Researcher: The binder, a 92-residue miniprotein, covers a surface of strands and adjoining loops on a LysM domain-containing protein from unclassified Candidatus Gastranaerophilales.

The target is: MVDFNRVNDALENGANESDEVKIELITLSGIQNYTIEAGMTIKEFKETYDLDNVKIVNEDGDVMRSNDLFEADGKYFTSTPKKNG

The starting binder is: SIRMESLVAELKALISYGFSLLIQLIEKAPEARQVIQMITDKMVDLKEVLNGEEELSEEELEELIREAEEVIAEIREKLGGFVAEIEAENNS

Predicted complex (target, then binder):
């Protein structure tokens, strides 16, 4: 019995719908809900939604790095980048 | 040192409490989003200093703790009615 066929097709085809995460982004406009690909980085997210000018901050207050991934059902703040003091 | 660890733990707890309040306030008081965002920016600043690569002295940690306490006091001052609702729900 070969179990690889069912898994192999999903992996090779990039089954985006099976690897989606939902997040909440807290902004001045309100709480915005996104459904995104699980492998989408912070950088890709910002580029996709034109958010390059803000920091994405997790619930612990840590600023997310460009290569970080979102967590499922995660809540995130936005924060304005600061000038050098 | 044991004192450094205690100060770091205290600062982390204050920052965590502040973010926990902000999350709950957003859900209860969406009309206060501008004040909440301003306070969020202050909390993020504190967390970034704590997470920085520079080592902090005990004196610097004590200053950050005072700043965190002031931010939490600002939350209570500006959003106190909503904070009281949150605390009442937690206690009843």
């Amino acid at each position: 019995m070969v179990d690889f066929n069912r898994v192999n097709d999903a992996l090779e085809n990039g089954a985006n719908e099976s690897d989606e995460v939902k997040i909440e982004l807290i902004t001045l406009s309100g709480i915005q809900n996104y459904t995104i690909e699980a492998g989408m980085t912070i950088k890709e997210f910002k580029e996709t939604y034109d958010l390059d000018n803000v920091k994405i901050v997790n619930e612990d207050g840590d600023v997310m790095r460009s290569n970080d991934l979102f967590e499922a059902d995660g809540k995130y703040f936005t924060s304005t980048p600061k000038k050098n003091g | 040192s044991i004192r450094m660890e205690s100060l770091v733990a205290e600062l982390k707890a204050l920052i965590s409490y502040g973010f926990s309040l902000l999350i709950q306030l957003i859900e209860k008081a969406p009309e206060a989003r501008q004040v909440i965002q301003m306070i969020t920016d202050k909390m993020v600043d504190l967390k970034e200093v704590l997470n920085g690569e520079e080592e902090l002295s005990e004196e610097e940690l004590e200053e950050l703790i005072r700043e965190a306490e002031e931010v939490i006091a600002e939350i209570r001052e500006k959003l106190g009615g909503f904070v009281a609702e949150i605390e009442a729900e937690n206690n009843s």

How do they meet?

Modeller: Binder helices 1 and 2 cover a hydrophobic patch including target Leu28, Val57 and Phe77, bordered by lysines and an acidic loop. All structures and outcomes here are computed rather than measured. Each step modifies the incumbent, the best design so far.

Researcher: In the model, does L22Y/Q37E/D41K tighten or loosen the complex?

Modeller: It loosens it greatly, leaving no reliable placement. Originally, binder Leu22 meets target Phe77, while binder Gln37 and Asp41 hydrogen-bond to the target's Thr78 backbone and Ser79. Added bulk or altered charge could be responsible.

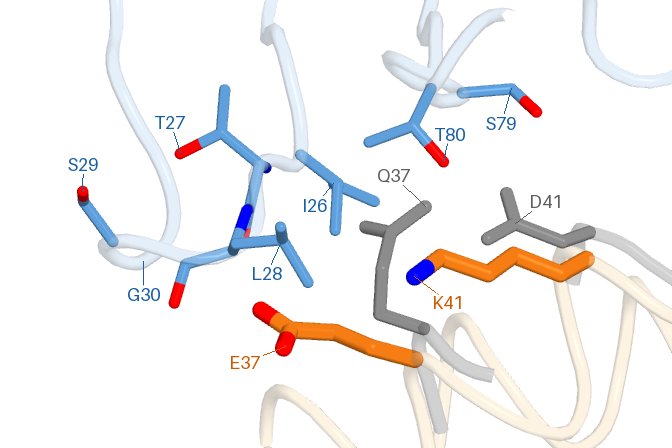
Q37E and D41K near target Leu28 and Ser79, with old side chains gray, new ones orange and target residues blue. The close-ups each come from a single predicted structure, whose polar contacts are dashed; a bond that most other predictions lack is treated as absent in the text.

Researcher: With L22I/E27R/D45S, would binding suffer?

Modeller: No, it is predicted to hold steady, and the incumbent stays. Binder Ile22 still meets target Phe77. Salt bridges to target Lys75 and Lys82 disappear, and the new arginine faces a like charge, so both bridges seem dispensable.

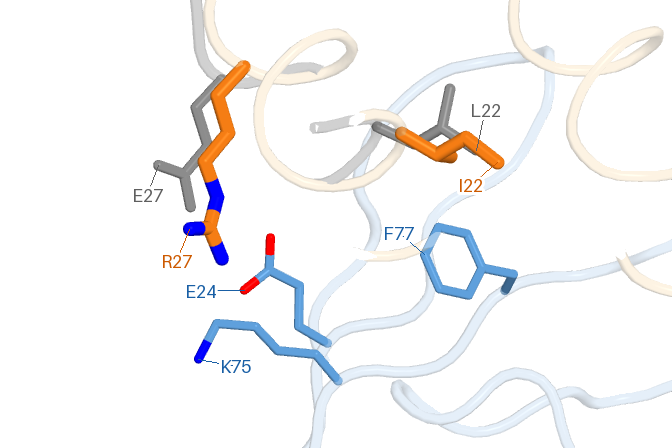
E27R and L22I with target Glu24, Lys75 and Phe77.

Researcher: Pick the word for D45E/K47R binding: stronger or weaker?

Modeller: Weaker, by prediction, with no dependable pose. Binder Asp45 and Lys47 normally pair with target Lys82 and Asp62. Both charges are preserved, so side-chain size or shape may matter.

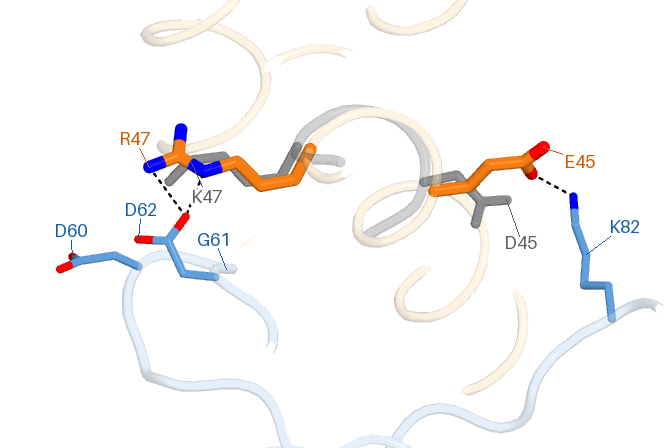
K47R and D45E with target Asp62 and Lys82.

Researcher: Would L22P/D45N be a stronger or weaker candidate?

Modeller: Neither; it seems equivalent in the model and is not kept. Both positions lose their target partners, Phe77 and Lys82, and proline tends to disturb helices. The binder shifts, perhaps compensating as its Lys12 reaches target Asp60 and its Ile15 meets target Phe77.

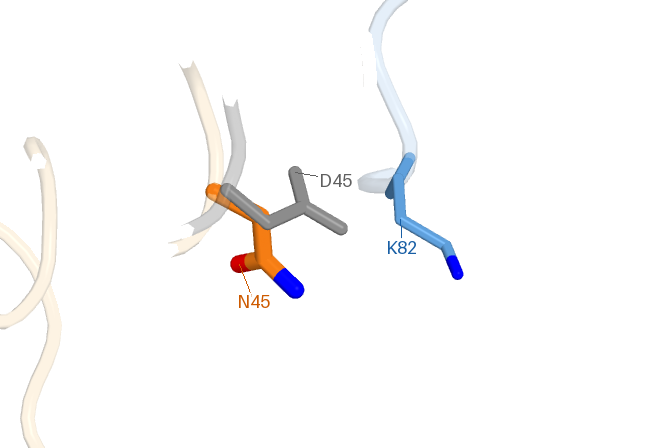
D45N with target Lys82.

Researcher: Is binding gained or reduced with I15Q/I23Y/Q37I?

Modeller: Gained, by a large predicted margin, making this the incumbent. In a shifted pose, binder Gln15 rests against target Phe77, while binder Tyr23 hydrogen-bonds to target Glu24 and meets target Ile31. Binder Ile37 gives up a backbone hydrogen bond and lies along target Ile26, Thr27 and Leu28. That largely nonpolar stretch plausibly suits isoleucine, though the step isolates no replacement.

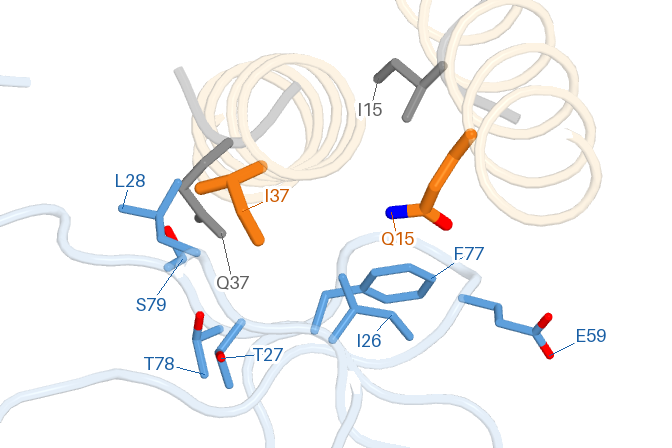
Q37I and I15Q with target Ile26, Thr27, Leu28 and Phe77.

Researcher: Evaluate the effect of V8K/L22I/T40Q on affinity.

Modeller: Predicted affinity decreases sharply. Binder Lys8 finds no steady partner, and binder Ile22 loses target Ile31. Binder Thr40 touches target Val57 and Phe77, whereas glutamine keeps only the latter, perhaps being too long. The salt bridge to target Asp60 also goes.

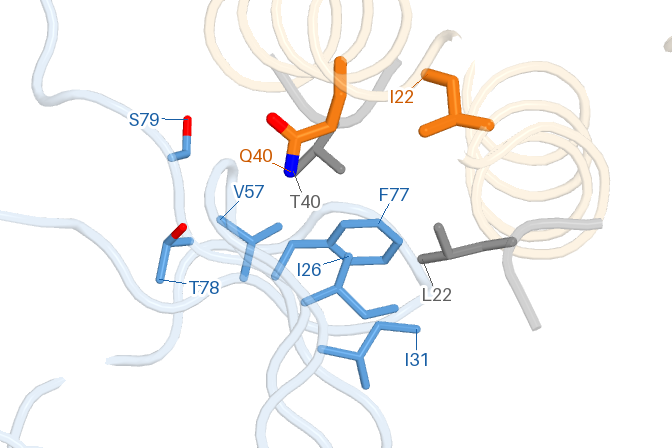
T40Q and L22I with target Ile31, Val57 and Phe77.

Researcher: Does F19Q/I37L/V44D tighten or loosen the modelled complex?

Modeller: Neither, so the incumbent stays. Binder Gln19 and Leu37 both keep target Ile26 and reach target Phe77. Binder Asp44 exchanges contact with target Val57 and Val63 for a salt bridge to target Lys55, possibly an even trade.

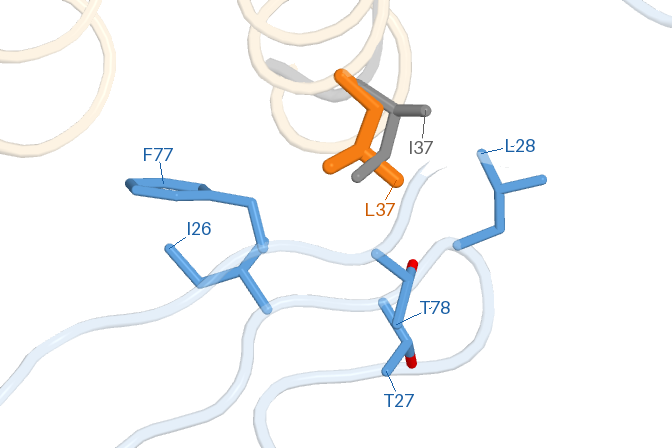
I37L with target Ile26, Leu28 and Phe77.

Researcher: Would binding suffer with V8L/I37M/M43R?

Modeller: Yes, predicted binding suffers. Binder Leu8 has no lasting contact, binder Met37 keeps isoleucine's partners, and binder Arg43 hydrogen-bonds to the target backbone at Glu59 and Asp60. Losses elsewhere may outweigh that: binder Lys12, Leu22 and Gln34 release target Asp60, Ile31 and Leu28, respectively.

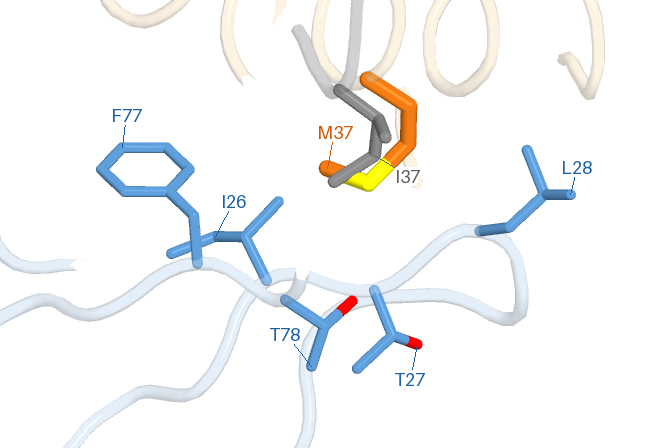
I37M with target Ile26, Thr27 and Leu28.

Researcher: Stronger or weaker for Q15V/Y23H/I37V?

Modeller: Much weaker, by prediction, and the binder cannot be placed reliably. All three side chains shrink, so they may no longer reach their respective target partners, including Phe77, Glu24 and Leu28.

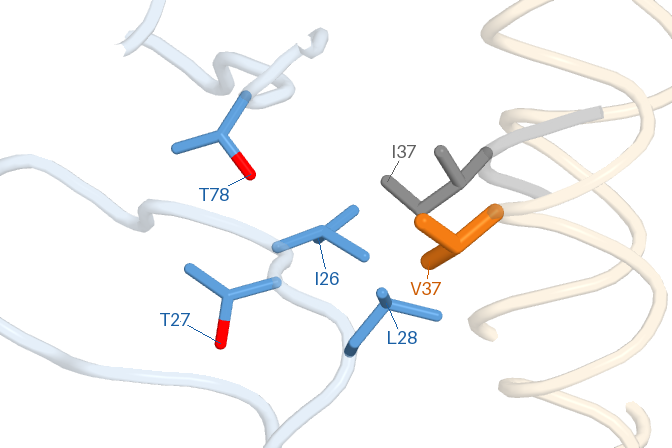
I37V with target Ile26, Thr27 and Leu28.

Researcher: Would L22Y/M43A make a stronger or weaker candidate?

Modeller: Far weaker, the model suggests, with no settled pose. Tyrosine may crowd the spot where binder Leu22 meets target Ile31, while alanine removes most of the side chain lying against target Asp60 and Gly61.

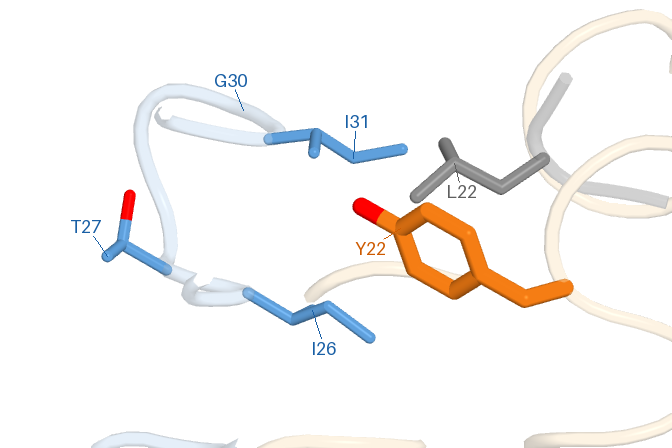
L22Y with target Ile26 and Ile31.

Researcher: Is binding gained or reduced with K12R/R33N/D41S?

Modeller: Greatly reduced, in the prediction. The pose shifts and binder Arg12 loses the bridge to target Asp60. Binder Arg33 spans target Leu28, Ser29 and Gly30, but the shorter asparagine only bonds to the backbone of target Thr27, suggesting reach matters. Binder Ser41 retains the hydrogen bond to target Ser79.

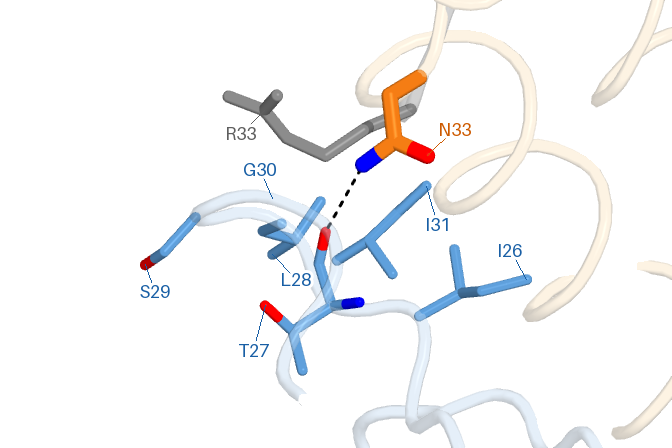
R33N with target Thr27, Leu28, Ser29 and Gly30.

Researcher: Evaluate what S6E/Y23R does to affinity.

Modeller: Predicted affinity increases, and this becomes the incumbent. The contacts do not explain why. Binder position 6 has no steady partner before or after, and binder Arg23 gives up tyrosine's contacts with target Glu24 and Ile31.

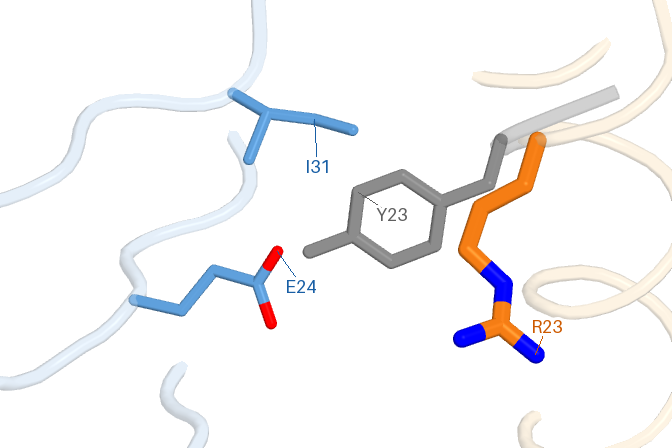
Y23R with target Glu24 and Ile31.

Researcher: Does K12E/D41Y/K47Q tighten or loosen the modelled complex?

Modeller: It loosens it greatly, leaving the pose uncertain. Binder Lys12 and Lys47 pair with target Asp60 and Asp62, so reversing one charge and removing the other probably suits that acidic loop poorly. Tyrosine may also crowd target Ser79.

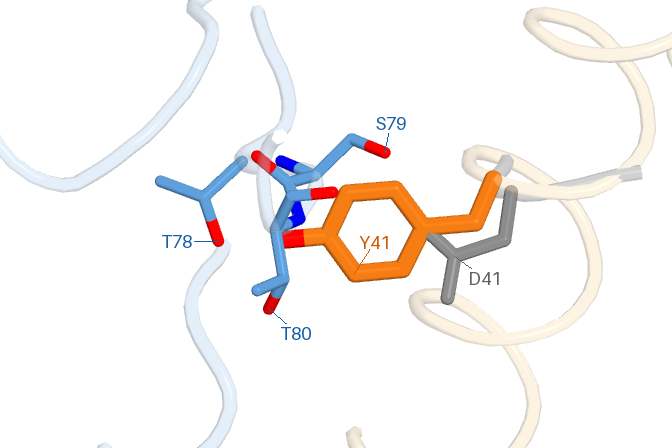
D41Y near target Ser79, with the variant laid onto the earlier design's pose.

Researcher: If R33T/Q34L/T40Y were made, would binding suffer?

Modeller: Yes, severely, by prediction, and no trustworthy arrangement emerges. Binder Arg33 and Gln34 both normally contact target Leu28. Threonine lacks arginine's reach, and tyrosine may be too large for binder Thr40's place against target Val57 and Phe77.

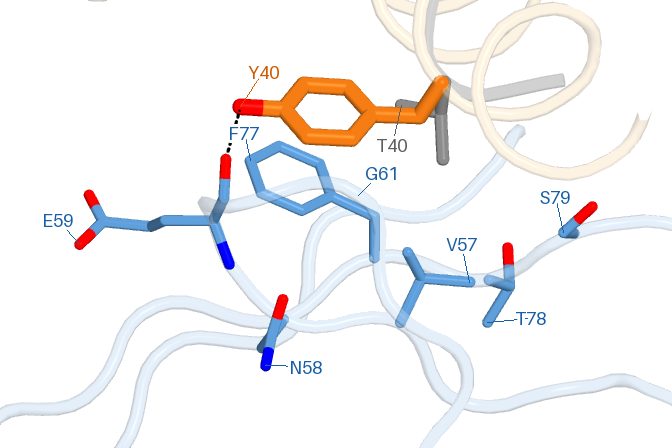
T40Y with target Val57 and Phe77.

Researcher: Which word fits V8T/I75A binding, stronger or weaker?

Modeller: Neither; predicted binding is about equal, so the incumbent stays. Binder Thr8 only grazes target Asp60, as valine does, and binder position 75, in helix 3, has no steady target contact. Binder Glu48 gains a bridge to target Lys82 without evident benefit.

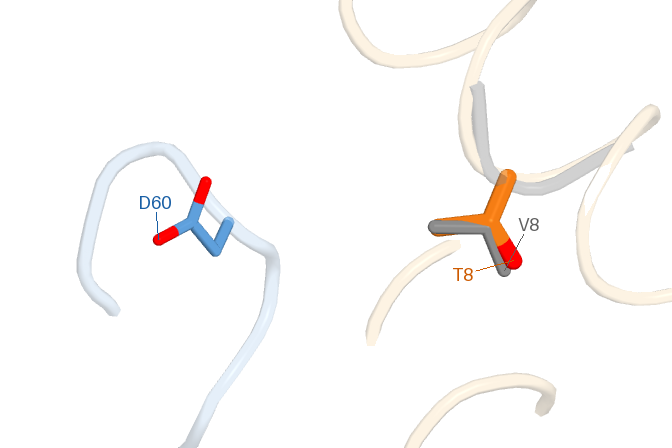
V8T with target Asp60.

Researcher: Is Q34M/I37M/K47E a stronger or weaker candidate?

Modeller: Much weaker, it seems from the model. Binder Met34 only brushes target Leu28, though binder Met37 extends to target Ser79 and Thr80. Binder Glu47 puts a negative charge beside target Asp62, plausibly turning attraction into repulsion, and binder Asp41 loses its bond to target Ser79.

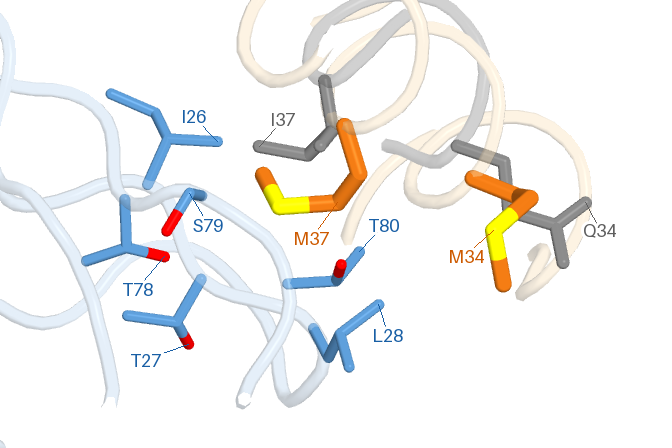
I37M and Q34M with target Leu28, Ser79 and Thr80.

Researcher: Is binding gained or reduced with F19V/S20D/L61A?

Modeller: Gained, by prediction, giving a new incumbent. Binder Phe19 contacts target Ile26, Ile31 and Lys75, whereas the smaller valine meets target Phe77, and binder Ile36 now reaches target Ile26. This nonpolar repacking may help. Binder positions 20 and 61 lack steady target contacts but could contribute indirectly.

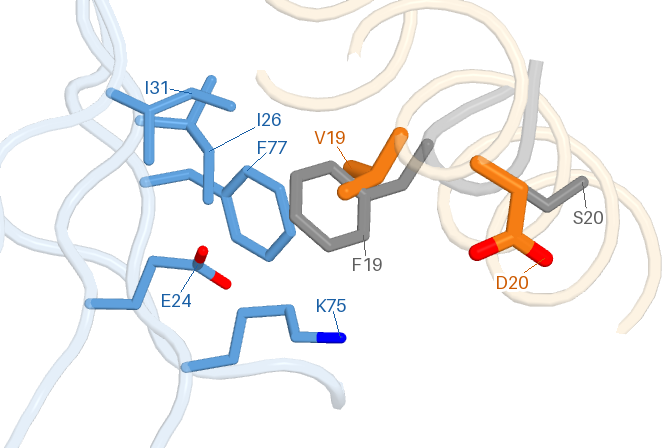
F19V and S20D with target Ile26, Ile31, Lys75 and Phe77.

Researcher: Which design is best overall?

Modeller: This incumbent, carrying I15Q/I23Y/Q37I, then S6E/Y23R, then F19V/S20D/L61A. It is predicted to bind far better than the start, with a confidently modelled interface. Its Arg23 now pairs with target Glu24, though close to the like charge of target Lys75.

Its sequence is: SIRMEELVAELKALQSYGVDLLRQLIEKAPEARQVIIMITDKMVDLKEVLNGEEELSEEEAEELIREAEEVIAEIREKLGGFVAEIEAENNS

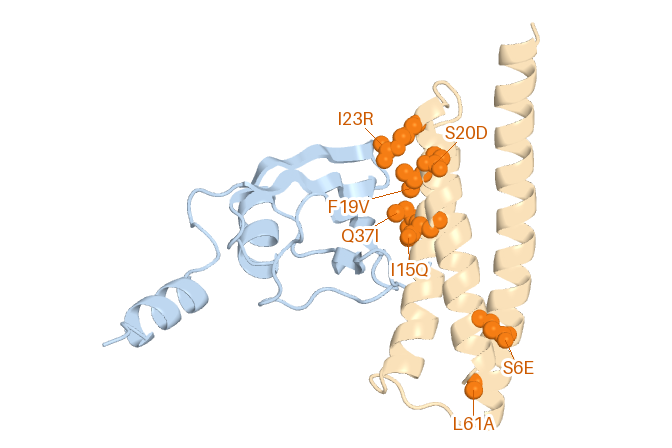
The final complex, with the target pale blue, the binder pale orange and side chains differing from the start as orange spheres.

Researcher: What does this target want from a binder?

Modeller: The predictions favor a largely nonpolar centre: binder Gln15, Val19, Ile36 and a compact Thr40 around target Phe77, binder Leu22 against target Ile31, and isoleucine or perhaps leucine at binder position 37 against target Leu28. Around it, they favor binder Lys12, Met43 and Lys47 along the target's acidic loop, a long binder Arg33 over target Leu28 to Gly30, and binder Asp41 bonding to target Ser79.

They disfavor tyrosine at binder position 22, larger residues at 40, shorter ones at 33, and replacing the binder's Lys12, Asp41 or Lys47, even with arginine for lysine. Every step combines replacements, so these single-position preferences remain inferences.